# Editing a minibinder against a sigma-70 region 2 protein

The starting design is a 63-residue, two-helix minibinder set against an RNA polymerase sigma-70 region 2 domain-containing protein from Gemmataceae. All structures here, and the effects of all edits, are computed predictions rather than measurements.

Target sequence: MSASSFSQSDVARLLMQYRGALYAYIHSCVRNHADAEDIFQDVSVAVVESISKLKTEEGFFPWAREIAFRRVLVHRRTAKKEKAMNPHVIASLAEAVERVDNKQPISQRRKMLLECMESLPDKSRSLIARRYDGSGDSISAIARDSEQGVPAIYAKLHRIRAILRDCISHRLSKEAAE

Starting design: MKYEKIEKLLQDFIKDYEYDVSELEKENEENGDSTEEEIEEEIEQIEALDVLLFLLQVEKLLQ

Predicted starting complex, target first:
């Protein structure tokens, strides 16, 4: 009898909030888009079924990522048609995602990123927002909606991320100079 | 620092996938559009790795 009663709407909100990051992790480990969608579906179900194990909202993403990590490993052991990814590489990717989430609060990094996103030109902000606003749309979906090719969408997103990195770096340098 | 090792690993993976895309593009030119879906799948993978690399680089900056 505890404070472990997260509602279904809480679970849905948290999944929507972190969908982009969870999907990005899964897709980085699984090259086939359809398999990545299947794994993300499996992870979503597991998260809903296991929500009683979640202690705090702040712990949602590390907990959900661990579920995702295990499902990716199971998938990779059974996959025949995909280019094999070395288990050490999978572990290194999981470590990279963990470092991003654990060294600083996700909300603090998200806040800085969101501030820099607000300074982007409207077209760029709209494009990148679909990746980070909780929907986590794949670039295939974005490409279909904008009637552009997948390579063109990737090139634009890659360029916007460079601008965002420069923005963050500039703000941090300005704060250090104060 | 482990950031540099992980960053390089991600960059090397992206380069490997980019090489695979270039080879698929050559096949596509020779054989029509038979590899178009594979090219898009590879680019989805590159994008996913580029997101992870971006998030890692942001954390490195905030350190």

The binder's first helix lies along target Met85, Val89, Leu93, Ala96 and Arg99. On its second helix, Glu47 and Asp50 both form salt bridges with target Arg161, and Glu47 also reaches target Arg131. Farther along, binder Phe54, Val58 and Leu62 meet a largely nonpolar surface that includes target Leu113, Leu164, Ile168 and Leu172. Each mutant is made from, and compared with, the best design so far, called the baseline.

1. If Q45F and L61A are introduced, binding is predicted to suffer. Binder Gln45 hydrogen-bonds to the target backbone at His27, Ser28 and Arg31. A phenyl ring cannot do that, and it settles against target Phe69, Leu73 and Arg76 instead. Meanwhile, the short binder Ala61 gives up leucine's contact with target Ser169. Either loss could be responsible, and neither edit is kept.

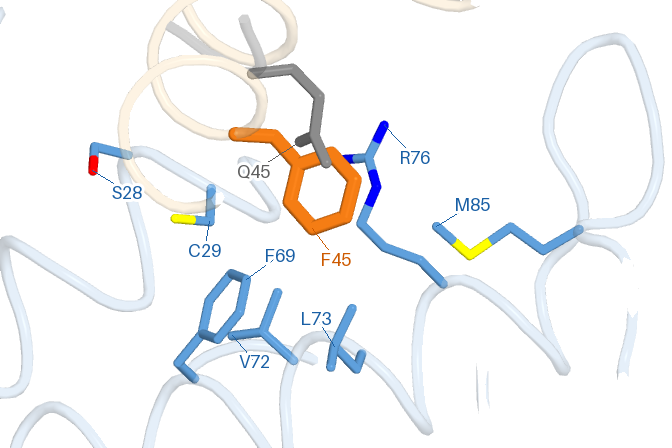
The Q45F edit, with the old side chain in gray, the new one in orange, and target residues including Ser28, Phe69, Leu73 and Arg76 in blue. These views use one predicted model apiece and draw its polar contacts as dashes; the text follows the consensus of the predictions, so the two can differ.

2. Against the baseline, K2L, E42K and L61A sharply lower predicted affinity. The edits remove the salt bridges from binder Lys2 to target Glu95 and from binder Glu42 to target Arg31, and trim binder Leu61 again. The mutant cannot be placed reliably, so repulsion between its new lysine and target Arg31 is only a plausible contributor.

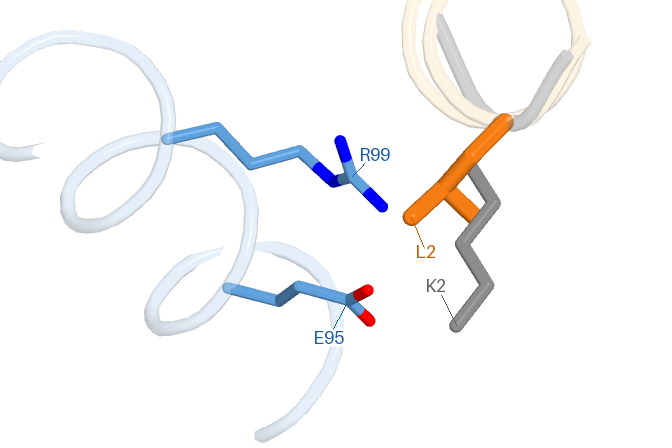
The K2L edit, with the mutant laid onto the baseline pose and target Glu95 and Arg99 shown.

3. Predicted affinity for K2E with L62N is compromised. At binder position 2, a salt bridge to target Glu95 becomes a meeting of two negative charges. Binder Leu62 had rested against target Gln104, Arg109 and Leu172, whereas the polar asparagine only grazes Arg109. Repulsion and lost packing may both contribute.

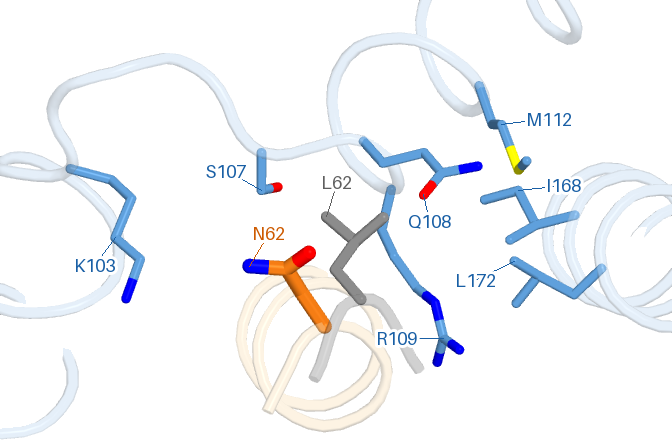
The L62N edit, with target Arg109, Met112, Ile168 and Leu172.

4. Swapped into the baseline, E47Q and L62H severely impair modelled binding. Glutamine has roughly the shape of binder Glu47 but lacks the charge that pairs with target Arg131 and Arg161. That is a likely cost, although histidine also replaces the nonpolar binder Leu62, and there is no dependable structure to inspect.

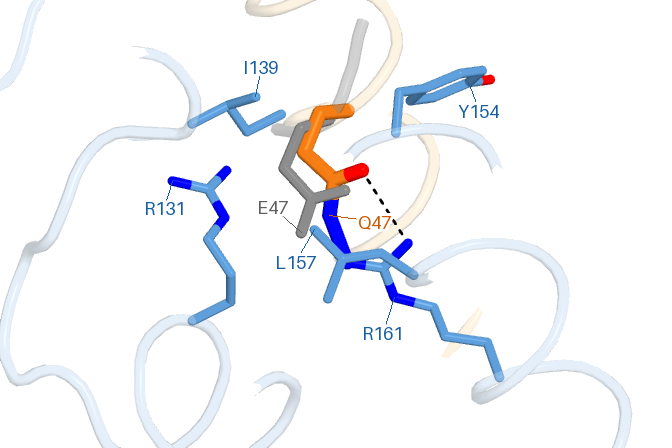
The E47Q edit, with target Arg131, Ile139, Tyr154 and Arg161.

5. Note that A48T with E59W is expected to weaken the complex. In the baseline, binder Ala48 sits against target His27, and binder Glu59 against target Val100 and Lys103. Both replacements are bulkier and might crowd these sites, but the mutant's placement is too uncertain to tell.

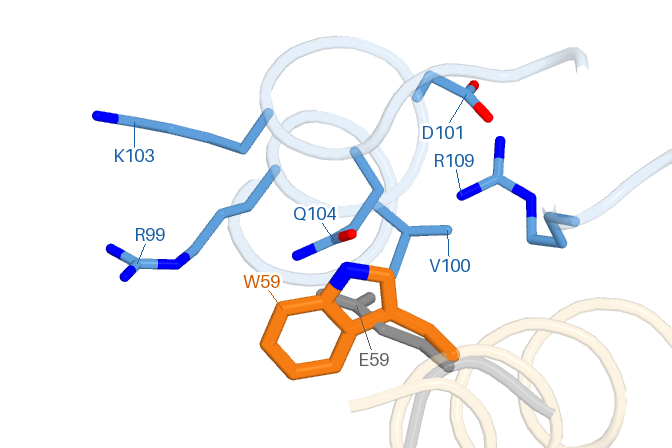
The E59W edit, with target Val100, Asp101, Lys103 and Arg109.

6. If E18M and Q63L are introduced, the prediction is a large loss of binding. Binder Glu18 only brushes target Tyr154, as binder Gln63 does target Gln104. Both edits exchange a polar side chain for a greasy one, and no trustworthy pose emerges. Such faint starting contacts do not explain the result.

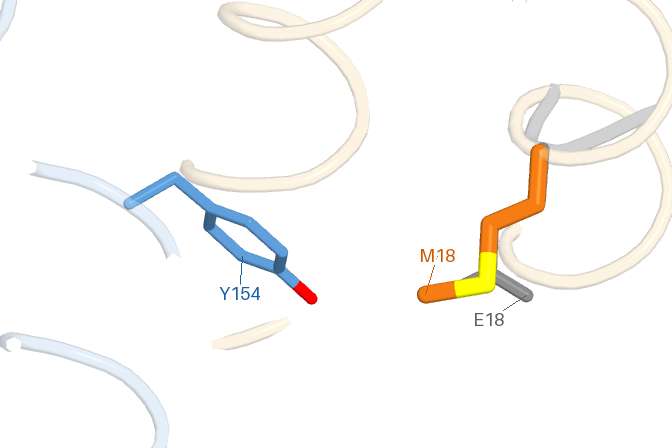
The E18M edit, with the mutant laid onto the baseline pose and target Tyr154 shown.

7. Together, E18Y, E40Y and E59R keep predicted affinity about at baseline. Binder Tyr18 leans on target Tyr154, and binder Tyr40 adds target Ser140 to an existing contact with Val150. Binder Arg59 leaves target Val100 and Lys103 for a salt bridge with Asp101, but comes near the target's positive Arg109. The binder also shifts, losing first-helix packing and the bridge from its Asp20 to target Lys83. Gains and losses appear to cancel, and the baseline stands.

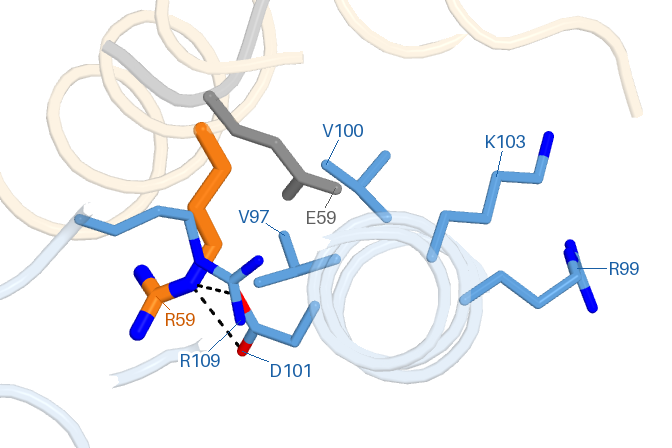
The E59R edit, with target Val100, Asp101, Lys103 and Arg109.

8. Predicted affinity for Y17E with E44Y is badly compromised. Binder Tyr17 had lain against target Arg31, while binder Glu44 touched target Ile139 and hydrogen-bonded to both the backbone and side chain of Ser140. A tyrosine probably cannot reproduce that compact carboxylate arrangement. With two edits and no reliable pose, however, the cause stays open.

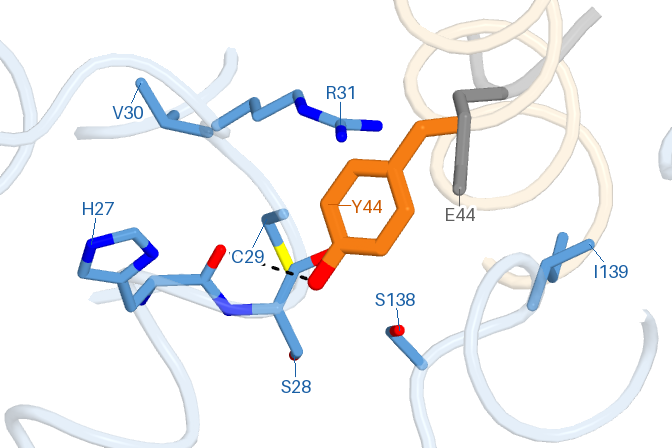
The E44Y edit, with target His27, Arg31, Ser138 and Ile139.

9. Swapped into the baseline, V51I and L62F leave modelled binding about the same. Binder residue 51 moves from target Ala24 to Tyr132. Binder Phe62 keeps target Arg109 and Leu172 and exchanges Gln104 for Met112 and Ile168, so this patch has room for a ring. Binder Gln45 loses its hold on target Ser28, perhaps offsetting the added packing. Neither edit is carried forward.

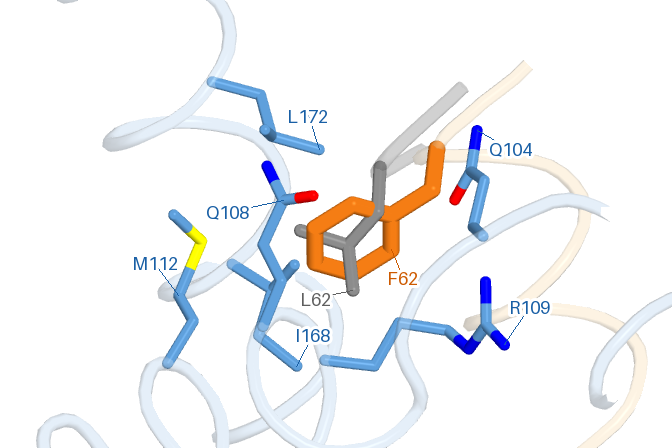
The L62F edit, with target Arg109, Met112, Ile168 and Leu172.

10. The pair E47N and Q63W is expected to weaken the complex greatly. Binder position 47 again loses the charge that engages target Arg131 and Arg161, and again no credible pose results. Two neutral amides faring so poorly suggest that the charge matters. Still, the other mutant with a hydrophobic replacement for binder Gln63 also fares badly, so the tryptophan may share the blame.

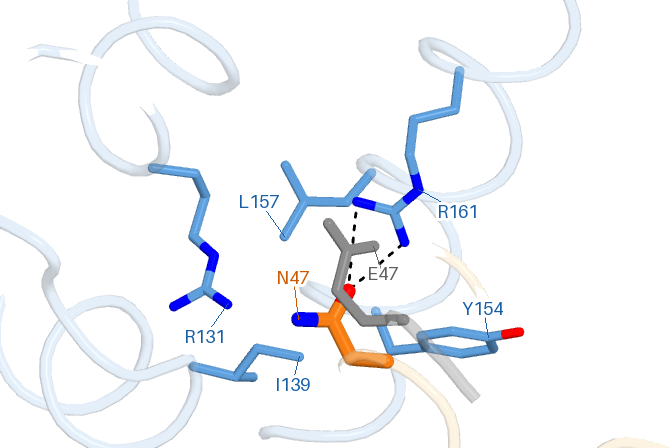
The E47N edit, with target Arg131, Ile139, Tyr154 and Arg161.

11. If I6L and L62K are introduced, expect impaired binding. Binder Ile6 had touched target Ala96, but leucine finds no lasting partner. Binder Lys62 retains target Arg109 while losing Gln104 and Leu172, which puts like charges side by side at the expense of nonpolar packing. Binder Gln45 also loses hydrogen bonds to the target backbone. Any of these could contribute.

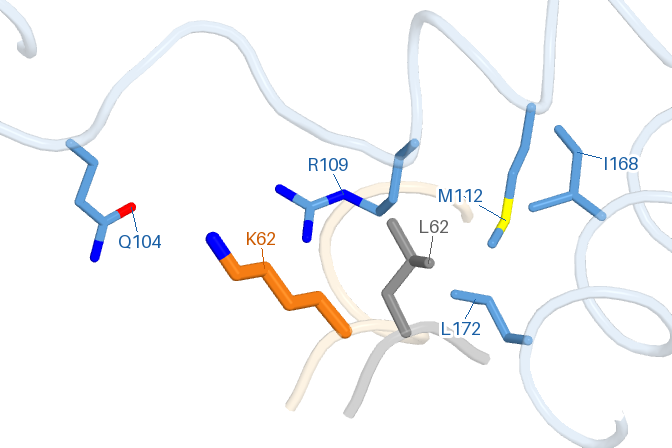
The L62K edit, with target Gln104, Arg109, Ile168 and Leu172.

12. Relative to the baseline, E47D and L55E raise predicted affinity. Binder Asp47 preserves the salt bridges to target Arg131 and Arg161 and the packing against Ile139 and Tyr154. Binder Glu55 has no consistent partner, whereas leucine had touched target Val100. The shorter, less flexible aspartate may hold the arginines more economically, or glutamate may suit an exposed position; the contacts do not decide it. Both edits enter the baseline.

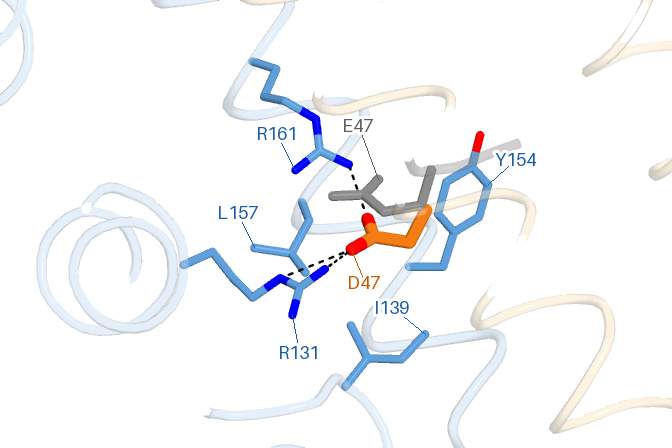
The E47D edit, with target Arg131, Ile139, Tyr154 and Arg161.

13. Predicted affinity for Y3F with L62R is reduced. In the new baseline, binder Tyr3 rests on target Ala96, while its replacement only skims Arg99. Binder Arg62 stays against target Arg109 but gives up Leu172, and binder Glu59 loses its salt bridge to that same arginine. As with lysine, a positive side chain seems ill suited here.

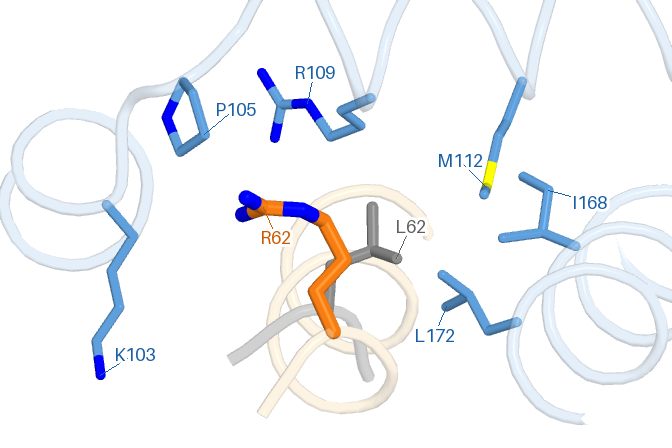
The L62R edit, with target Arg109, Met112, Ile168 and Leu172.

14. Swapped into the baseline, I6N and Q45Y boost modelled binding. Binder Asn6 replaces packing against target Ser92 and Leu93 with a hydrogen bond to Ser92. Binder Gln45 by now hardly reaches target His27, so a ring has less to displace than in the first mutant, and tyrosine lies against target Ser28 and Arg31. Binder Glu18 and Glu40 gain hydrogen bonds to target Tyr154 and Ser140, respectively. The credit cannot be divided, and both edits are kept.

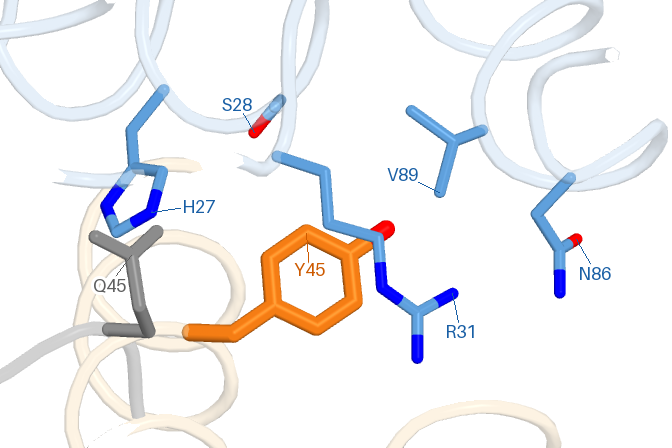
The Q45Y edit, with target His27, Ser28 and Arg31.

15. Note that L52M with E55D is expected to weaken the complex. Binder Leu52 only grazes target Ser28, whereas methionine reaches Phe69 and Leu93. Binder Asp55 forms a salt bridge with target Arg109 that glutamate lacked. These apparent gains do not explain the outcome, though the loss of hydrogen bonds from binder Asn6 to target Ser92 and from binder Tyr17 to target Arg31 might play a part.

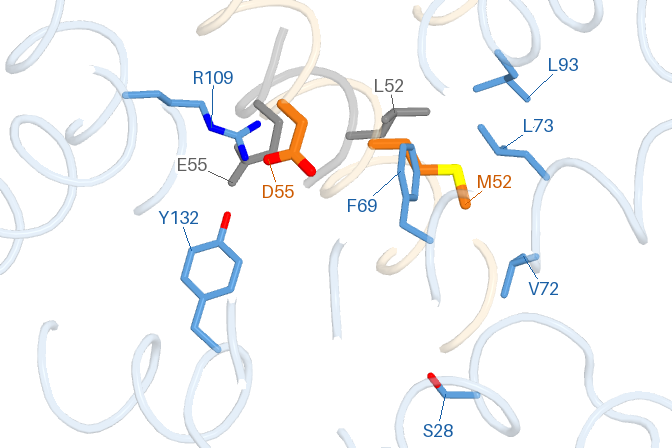
The L52M and E55D edits, with target Ser28, Phe69, Leu93, Arg109 and Tyr132.

16. If F13A, V51I and L62Y are introduced, binding is predicted to improve. Binder position 13 has no stable target contact before or after, and position 51 stays at the fringe of target Arg161. Binder Tyr62 spans target Arg109, Ile168 and Leu172, where the baseline leucine meets only Arg109. The pose shifts, bringing binder Asp50 against target Tyr154 and His158. The hydrogen bonds lost in the previous mutant go here too, so they seem dispensable. Tyrosine's broader packing is an attractive explanation, though it is not tested alone. All three edits are carried forward.

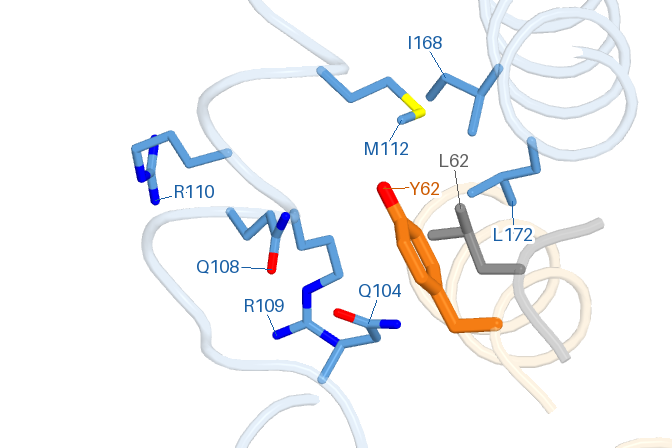
The L62Y edit, with target Arg109, Met112, Ile168 and Leu172.

17. Against this baseline, D47E and E55L lower predicted affinity. The restored binder Glu47 keeps both arginine bridges and even adds target Leu157, while binder Leu55 loses glutamate's faint contact with target Tyr132 and finds no steady replacement. Binder Glu44 trades its salt bridge to target Arg131 for a hydrogen bond to the Ser140 backbone. Perhaps the shorter Asp47 lets two binder acids share that arginine. The reversal supports the pairing of binder Asp47 and Glu55 without separating their effects, and both stay.

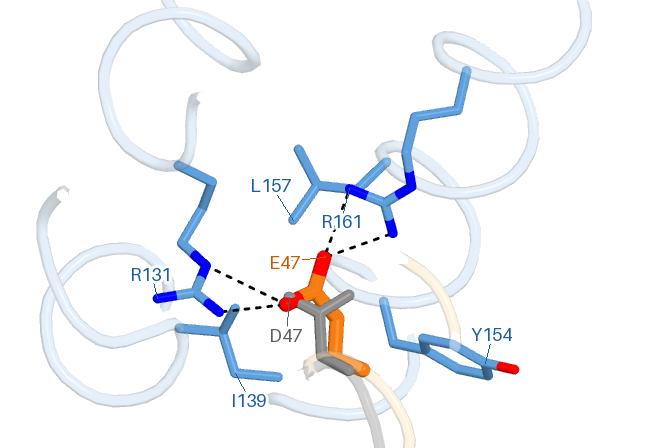
The D47E edit, with target Arg131, Tyr154, Leu157 and Arg161.

The best design is mutant 16, which carries I6N, F13A, Q45Y, E47D, V51I, L55E and L62Y. It is predicted to bind far better than the start, and its interface is modelled with confidence.

Final design: MKYEKNEKLLQDAIKDYEYDVSELEKENEENGDSTEEEIEEEIEYIDALDILLFELQVEKLYQ

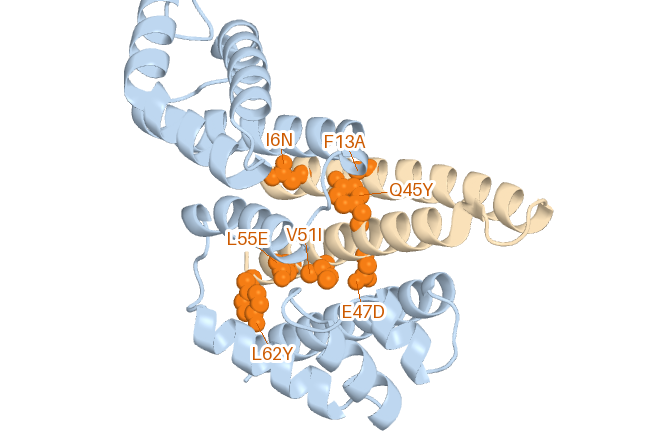
The whole final complex, with the target in pale blue, the binder in pale orange, and the side chains that differ from the start as orange spheres.

The predictions favor an interface carried almost entirely by the binder's second helix, with acids facing the target's basic residues. Binder Glu44, Asp47 and Asp50 gather around target Arg131 and Arg161, and aspartate is preferred at 47 when accompanied by glutamate at 55. On either side, binder Glu42 pairs with target Lys80 and binder Glu59 with target Arg109. From the first helix, binder Glu18 hydrogen-bonds to target Tyr154.

Around these charges, the favored design supplies nonpolar packing. Binder Ile43 and Ile46 cover target Tyr154, binder Phe54 meets target Leu113 and Leu164, and binder Val58 meets target Ile168, although none of these binder positions is varied. Binder Tyr45 ends up on target Met85, and binder Leu61 on target Ile168 and Ser169. Binder position 62 accommodates leucine or a large aromatic ring, with tyrosine in the best design.

The predictions argue against neutralizing binder position 47, replacing the acids at 42 or 44, trimming 61 to alanine, or placing a small polar or positive side chain at 62. Every mutant combines edits, so these preferences remain inferences, best supported where a pattern recurs, as at binder positions 47 and 62.